User: The target is a nucleotidyltransferase domain-containing protein from Bacillota: MMKIDLPHRVIESIKQLGKKYAIQKIILFGSRARGDNSSRSDIDLAIYPSIGFSSKGSFASDIEDLDTLLKIDLVFIDENTDPQLIDTIEKEGVVLYER

The starting design is a 68-residue minibinder: SRELEEYLVERLREKVERRIRRRRGELGNPEGRREFLRELERALANFSIDYPEYGDVSIRVAREVVSQ

Co-folded model of the target and the binder:
């Protein structure tokens, strides 16, 4: 079982937004996924949108309004995403939500 | 720690100010203000769960920001 340094409540909130927006997959990456984060480290999320997704602004706004003091950085994944970033996410990522 | 506390205080200030800005049109009437305060109370309760040792500080900071 993977253990990550994030409050369970925050993880559940992210999952609910994934469901609300019919997101295909949300992957935590970066220091919190690797386990070398500090208590102030950002939450880095890779967002795999469903085909035809057009609500990035609304999704980002709802993410910003979550009841957490940690900063959440979003990367929306598509076919133009830097392949090295994709490789990093696949190697270290922790899936938080998948439709 | 003191560095973590300072970070959390600044982040909290930013979150409360954002919520005020987003609801500014609604804060002109009593029902809008009550709904805003209810949401702020929920948020503070959640912050206290996440950071129990900073719960009192977060309440104080939120009240200071709202009173401006």
């Amino acid at each position: 079982m993977m253990k990550i340094d994030l409050p369970h409540r925050v993880i559940e909130s992210i999952k609910q937004l994934g469901k609300k927006y019919a997101i295909q997959k949300i992957i935590l990456f970066g220091s919190r996924a690797r386990g070398d984060n500090s208590s102030r480290s950002d939450i880095d999320l890779a967002i795999y949108p469903s085909i035809g997704f057009s609500s990035k602004g609304s999704f980002a706004s709802d993410i910003e309004d979550l009841d957490t003091l940690l900063k959440i950085d979003l990367v929306f994944i598509d076919e133009n995403t830097d392949p090295q970033l994709i490789d990093t996410i696949e190697k270290e990522g922790v899936v938080l939500y998948e439709r | 720690s003191r560095e973590l506390e300072e970070y959390l205080v600044e982040r909290l200030r930013e979150k409360v100010e954002r919520r005020i800005r987003r609801r500014r049109g609604e804060l002109g009437n009593p029902e809008g203000r009550r709904e805003f305060l209810r949401e702020l109370e929920r948020a503070l309760a959640n912050f206290s769960i996440d950071y129990p040792e900073y719960g009192d500080v977060s309440i104080r900071v939120a009240r200071e920001v709202v009173s401006q």

Where do they meet?

Advisor: The site centres on target residues S61 to K71, where a helix runs into a loop, presenting acidic E64, D65 and D67 and hydrophobic L69. Target P7, R9, S39 and R40 complete it. The binder's first two helices supply most of the contacts. All structures and binding effects here are computed, not measured, and may be mistaken.

User: Binder K15 hydrogen-bonds to the backbone of target E64, L66 and T68. Binder R42 pairs with target D67, and D50 contacts target P7 and R9. If we introduce K15→Y + R42→K + D50→S, should we expect improvement?

Advisor: No, expect a decline, so the start remains the baseline. No reliable binding pose emerges, leaving the loss of those polar contacts only a possible cause.

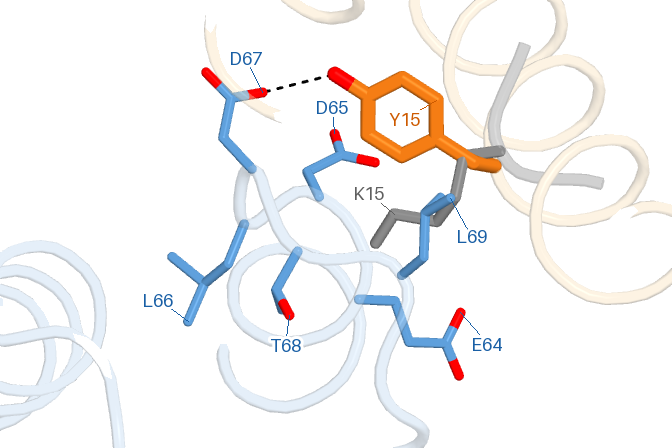
K15→Y beside target residues E64 to L69, with the old side chain gray, the new one orange and the target blue. Dashes in these pictures mark polar contacts in a single prediction; the text goes by what most predictions agree on, which may be fewer bonds.

User: In helix 1, E3 grazes target R40, L8 rests on target L69, and K15 holds the target backbone. Is E3→R + L8→A + K15→A predicted to mature affinity?

Advisor: No, predicted affinity erodes, and the baseline stays. The candidate's placement is uncertain, but alanine is probably too short to replace either leucine's packing or lysine's reach.

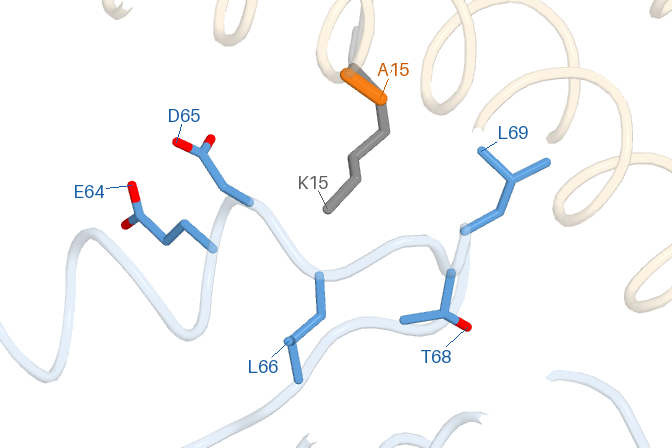
K15→A with target E64, D65, L66, T68 and L69.

User: Binder Y7 lies against target R40, L12 against target L69, and F47 against target D67, T68 and L69. Is complex formation favoured or disfavoured by Y7→M + L12→F + F47→Y?

Advisor: Disfavoured in the prediction, so none is kept. Larger side chains might crowd target L69, though there is no dependable pose to check.

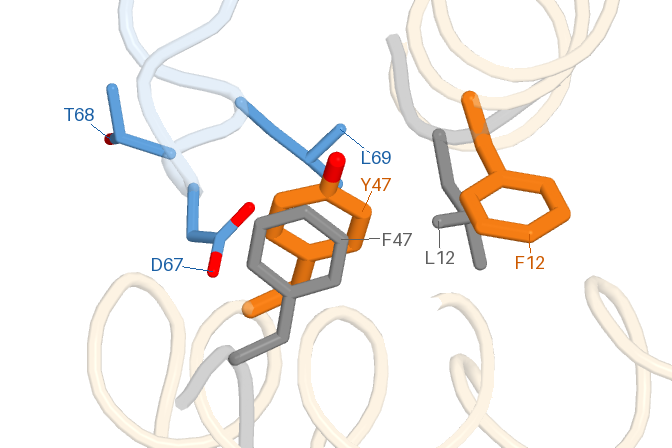
F47→Y and L12→F with target D67, T68 and L69.

User: Binder E3 skims target R40, K15 bonds to the target backbone, and R22 forms a salt bridge with target D65. Say whether E3→L + K15→L + R22→G hurts or helps.

Advisor: It hurts predicted binding and is dropped. The complex is not modelled with confidence. Removing positive charges beside an acidic patch may matter, and glycine may also loosen helix 1.

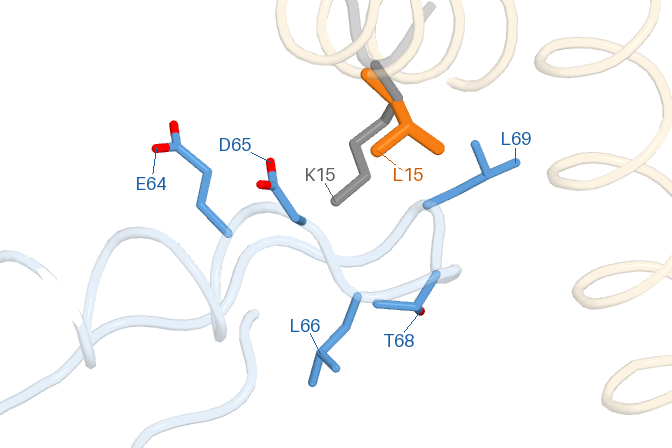
K15→L with target E64, D65, L66, T68 and L69.

User: Binder R19 and R42 pair with target D67, while R22 pairs with target D65, whose backbone R19 also bonds. Is the R19→H + R22→N + R42→K candidate expected to bind worse?

Advisor: Yes, it is predicted to be worse, and the baseline holds. No clear arrangement emerges, but these shorter side chains plausibly reach the carboxylates less well than arginine.

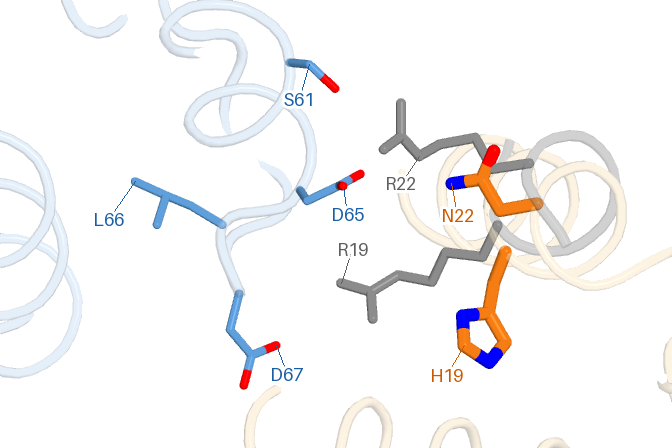
R19→H and R22→N with target S61, D65, L66 and D67.

User: In helix 1, L4 touches target S39 and Y7 touches target R40. In helix 2, A43 hardly reaches target D67. Will L4→F + Y7→W + A43→L let the binder engage more strongly?

Advisor: Yes, far more strongly by prediction, and this becomes the baseline. F4 contacts target S39 and R40, W7 lies against target R40, and L43 against target D67. Binder N46 also gains a hydrogen bond to target R9. The larger side chains probably fill spare room, though this candidate cannot apportion the credit.

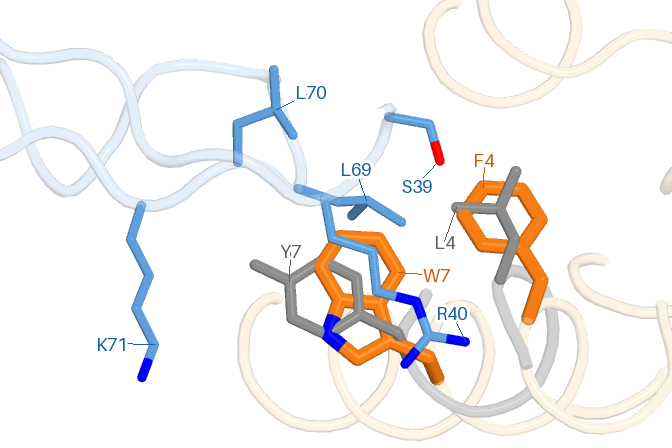
Y7→W and L4→F with target S39, R40, L69, L70 and K71.

User: Binder F4 now meets target S39 and R40, K15 holds the target backbone, and both K15 and loop residue Y51 touch target L69. Should we expect improvement from F4→Y + K15→Y + Y51→W?

Advisor: No, expect a large decline, so the baseline stays. W51 reaches target P7, S39 and L70, but Y4 only brushes target R40 and Y15 has no stable contact. Losing lysine's backbone bonds is a likely contributor.

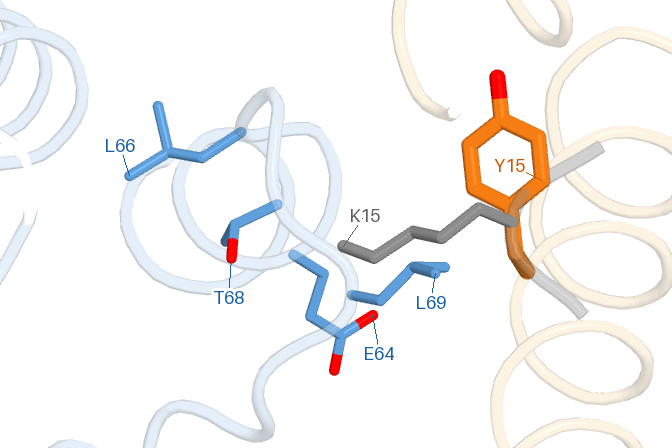
K15→Y with target E64, L66, T68 and L69.

User: Binder R18 bonds to target S61, touches E64 and pairs with D65. F4 meets target S39 and R40, and Y51 meets target L69. Would F4→K + R18→E + Y51→F count as affinity-maturing?

Advisor: No, predicted affinity erodes sharply, and the candidate is dropped. E18 retains only target E64, K4 scarcely reaches target R40, and F51 shifts to target S39 and L70. Binder K15 also loses backbone bonds. Repulsion between E18 and the acidic target helix may contribute.

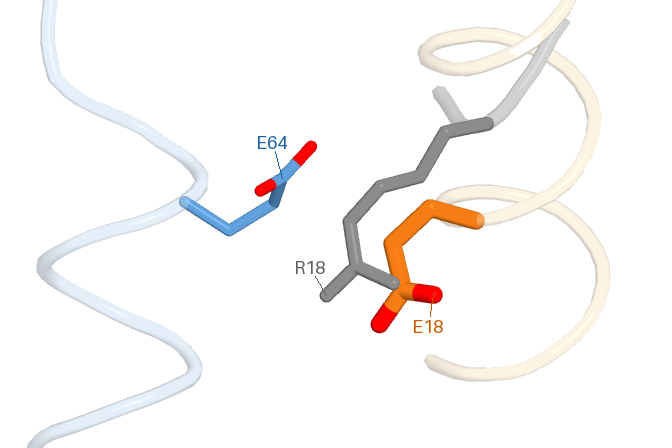
R18→E with target E64, the old binder laid onto the new pose.

User: In the baseline, F47 in helix 2 sits against target L69. Does F47→L favour or disfavour complex formation?

Advisor: Formation is predicted to be favoured, and L47 joins the baseline. It still touches target L69, while binder W7 gains target L69 and L70, although a few contacts elsewhere lapse. The smaller side chain may let the tryptophan settle against the loop.

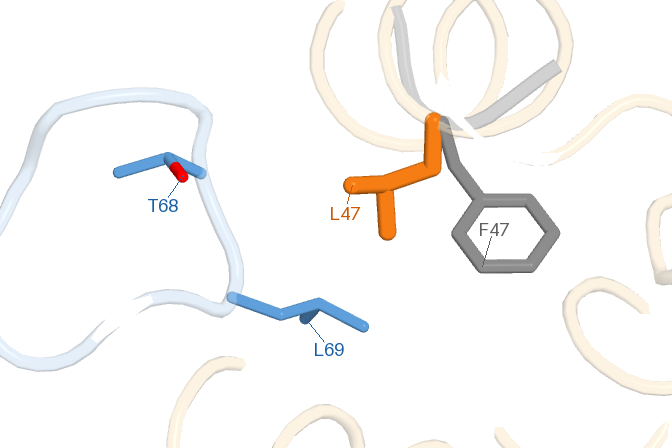
F47→L with target T68 and L69.

User: Binder W7 now spans target R40, L69 and L70. Say whether W7→Y hurts or helps.

Advisor: It hurts predicted binding greatly, so W7 stays. Tyrosine only grazes target L69 and K71, suggesting that tryptophan's broader ring is needed to bridge the two target loops.

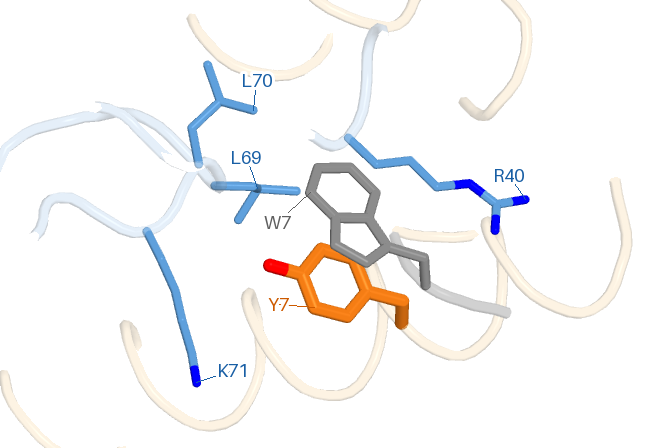
W7→Y with target R40, L69, L70 and K71.

User: Binder E39, in helix 2, has no lasting target contact. Is the E39→R candidate going to bind worse?

Advisor: No, about equally by prediction, and it is not adopted. Binder R39 and R23 gain salt bridges to target D65, but R18 loses its contacts with target S61 and E64. The gains and losses may cancel.

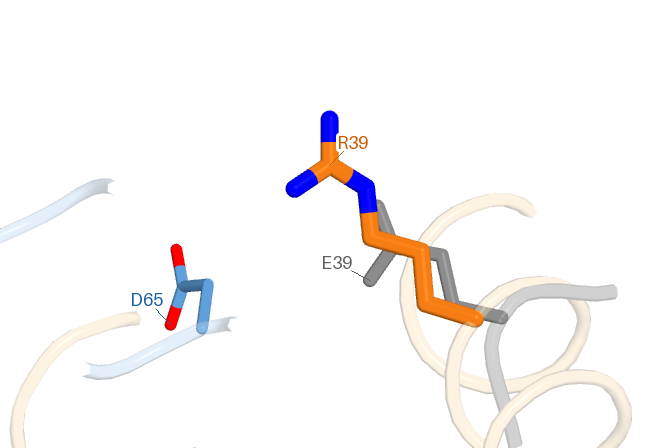
E39→R with target D65.

User: Binder R22 hydrogen-bonds to target S61 and pairs with target D65. Will R22→K let the binder engage more strongly?

Advisor: No, about as strongly in the model, so R22 remains. Lysine keeps both interactions, which suggests that either long, positive side chain serves here.

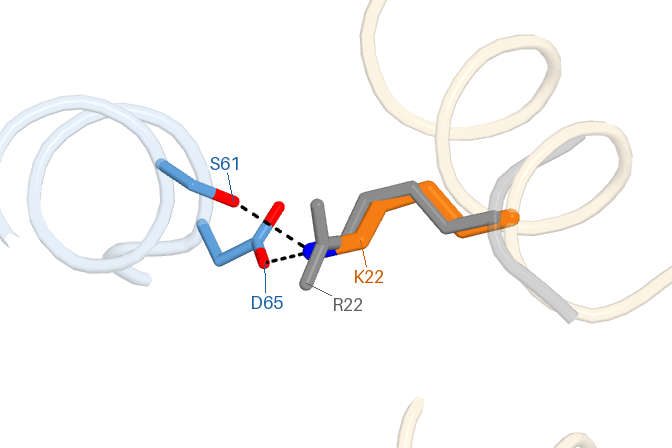
R22→K with target S61 and D65.

User: Binder W7 covers target R40, L69 and L70, and R18 engages target S61, E64 and D65. N46 touches target R9 and bonds to target D67. If we introduce W7→R + R18→K + N46→Y, should the binder improve?

Advisor: No, expect a steep decline, and none is carried forward. R7 makes no persistent contact, K18 keeps target S61 and D65, and Y46 keeps its packing but loses the hydrogen bond. Given the W7→Y result, removing tryptophan probably explains part of the drop.

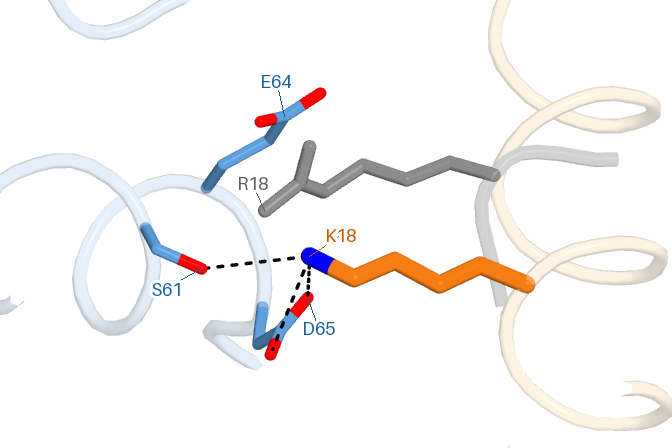
R18→K with target S61, E64 and D65.

User: Binder R11, in helix 1, lies against target L69 and hydrogen-bonds to its backbone. Would R11→F be an affinity-maturing mutation?

Advisor: No, computed affinity falls heavily, so R11 stays. Phenylalanine touches target L69 and K71 but cannot make the backbone bond, and binder W7 leaves its usual partners for target K71. Both effects probably matter.

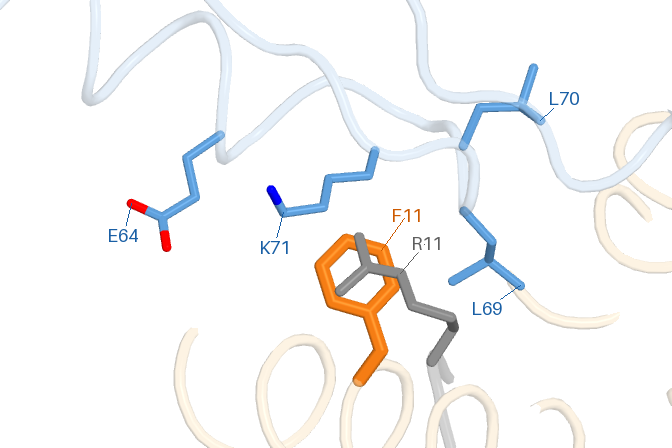
R11→F with target E64, L69, L70 and K71.

User: Binder N46, in helix 2, touches target R9 and D67 and hydrogen-bonds to the latter. Is complex formation favoured or disfavoured by N46→H?

Advisor: Neither, as predicted formation is about the same, and N46 is retained. Histidine reproduces these contacts, presumably because it too can donate a hydrogen bond.

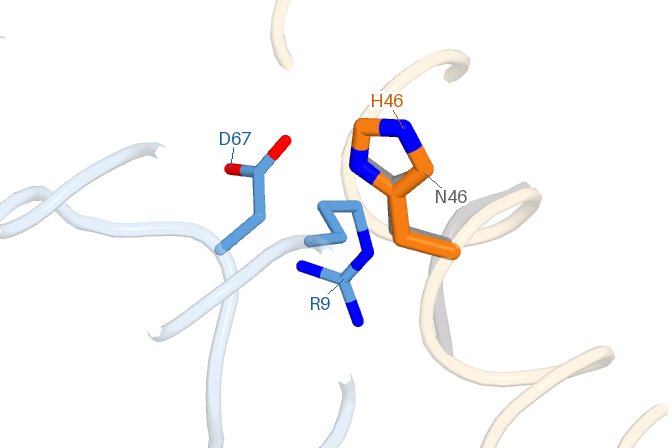
N46→H with target R9 and D67.

User: Binder D50, in helix 2, forms a salt bridge with target R9. Does D50→L hurt or help?

Advisor: It hurts modelled binding badly and is dropped. Leucine touches target P7, but that nonpolar contact apparently cannot replace the charge pair.

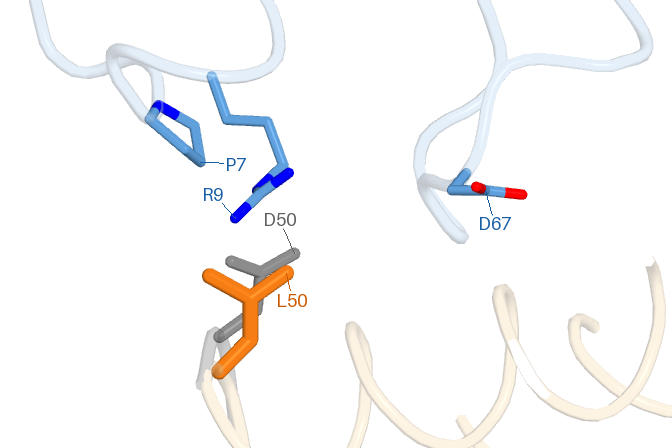
D50→L with target P7, R9 and D67.

User: Binder I59, in helix 3, makes no consistent target contact. Is the I59→V candidate going to bind worse?

Advisor: No, it is expected to bind about equally, and the baseline is unchanged. Valine makes no steady contact either, so the interface probably feels little of this trim.

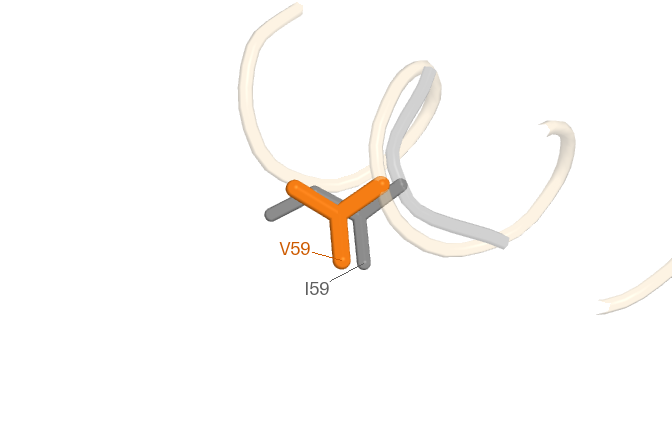
I59→V, with no target residue near enough to draw.

User: Binder L43 rests against target D67. Will L43→R let the binder engage more strongly?

Advisor: No, far less strongly by prediction, so L43 stays. R43 pairs with target D67 and bonds to the backbone of target D65, while binder R42 loses its salt bridge. The neighbouring arginines may compete, but the contacts alone do not explain so large a drop.

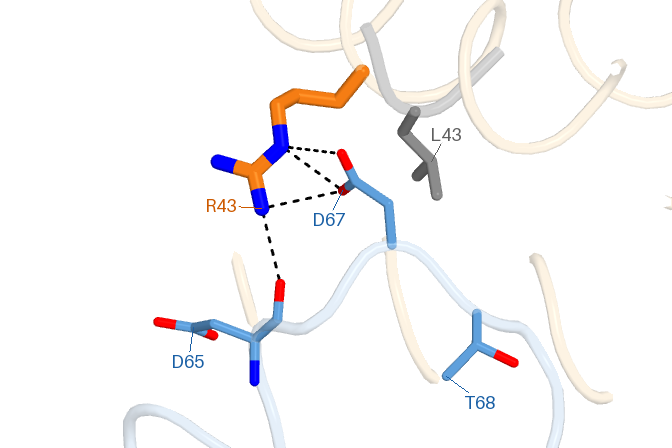
L43→R with target D65, D67 and T68.

User: Binder K15 bonds to the target backbone, R22 engages target S61 and D65, and L47 touches target L69. Should we expect improvement from K15→Q + R22→H + L47→W?

Advisor: No, expect a large decline, and the baseline stands. Q15 touches target L69 without the backbone bonds, and H22 hardly reaches its partners. W47 bonds to target D67 and touches target L69, which binder W7 and L8 both lose. Lost charge and crowding are both plausible causes.

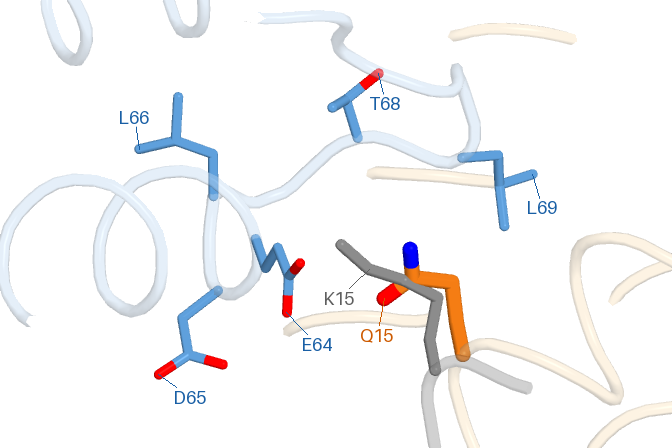
K15→Q with target E64, D65, L66, T68 and L69.

User: Which design is best overall?

Advisor: The one carrying L4→F + Y7→W + A43→L + F47→L. It is predicted to bind far better than the start, with a confidently modelled interface.

Its sequence is: SREFEEWLVERLREKVERRIRRRRGELGNPEGRREFLRELERLLANLSIDYPEYGDVSIRVAREVVSQ

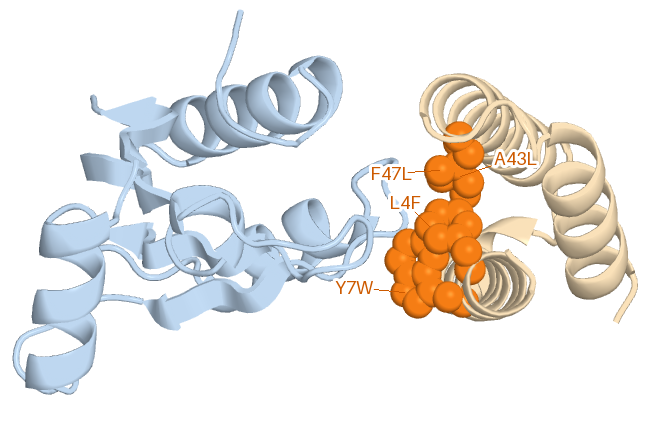
The whole final complex, with the target pale blue, the binder pale orange and side chains that differ from the start as orange spheres.

User: What does this target want from a binder?

Advisor: The predictions favour hydrophobic packing around target L69 from binder W7, L8, L12, L47 and Y51, flanked by F4 on target R40 and L43 on target D67. Single mutations support tryptophan over tyrosine at binder position 7, and leucine over phenylalanine at 47.

They also favour hydrogen-bond donors for the target backbone at binder R11 and K15. Every candidate lacking K15 fares worse, though each carries other mutations too. Long, positive side chains at binder positions 18, 19, 22 and 42 meet target D65 and D67, while acidic D50 pairs with target R9. The binder tolerates lysine at 22 and histidine at 46.

The predictions argue against trading the polar contacts of binder R11 or D50 for hydrophobic ones, shrinking W7, or putting arginine at 43. A new salt bridge appears to offer little when an existing contact is lost along the way.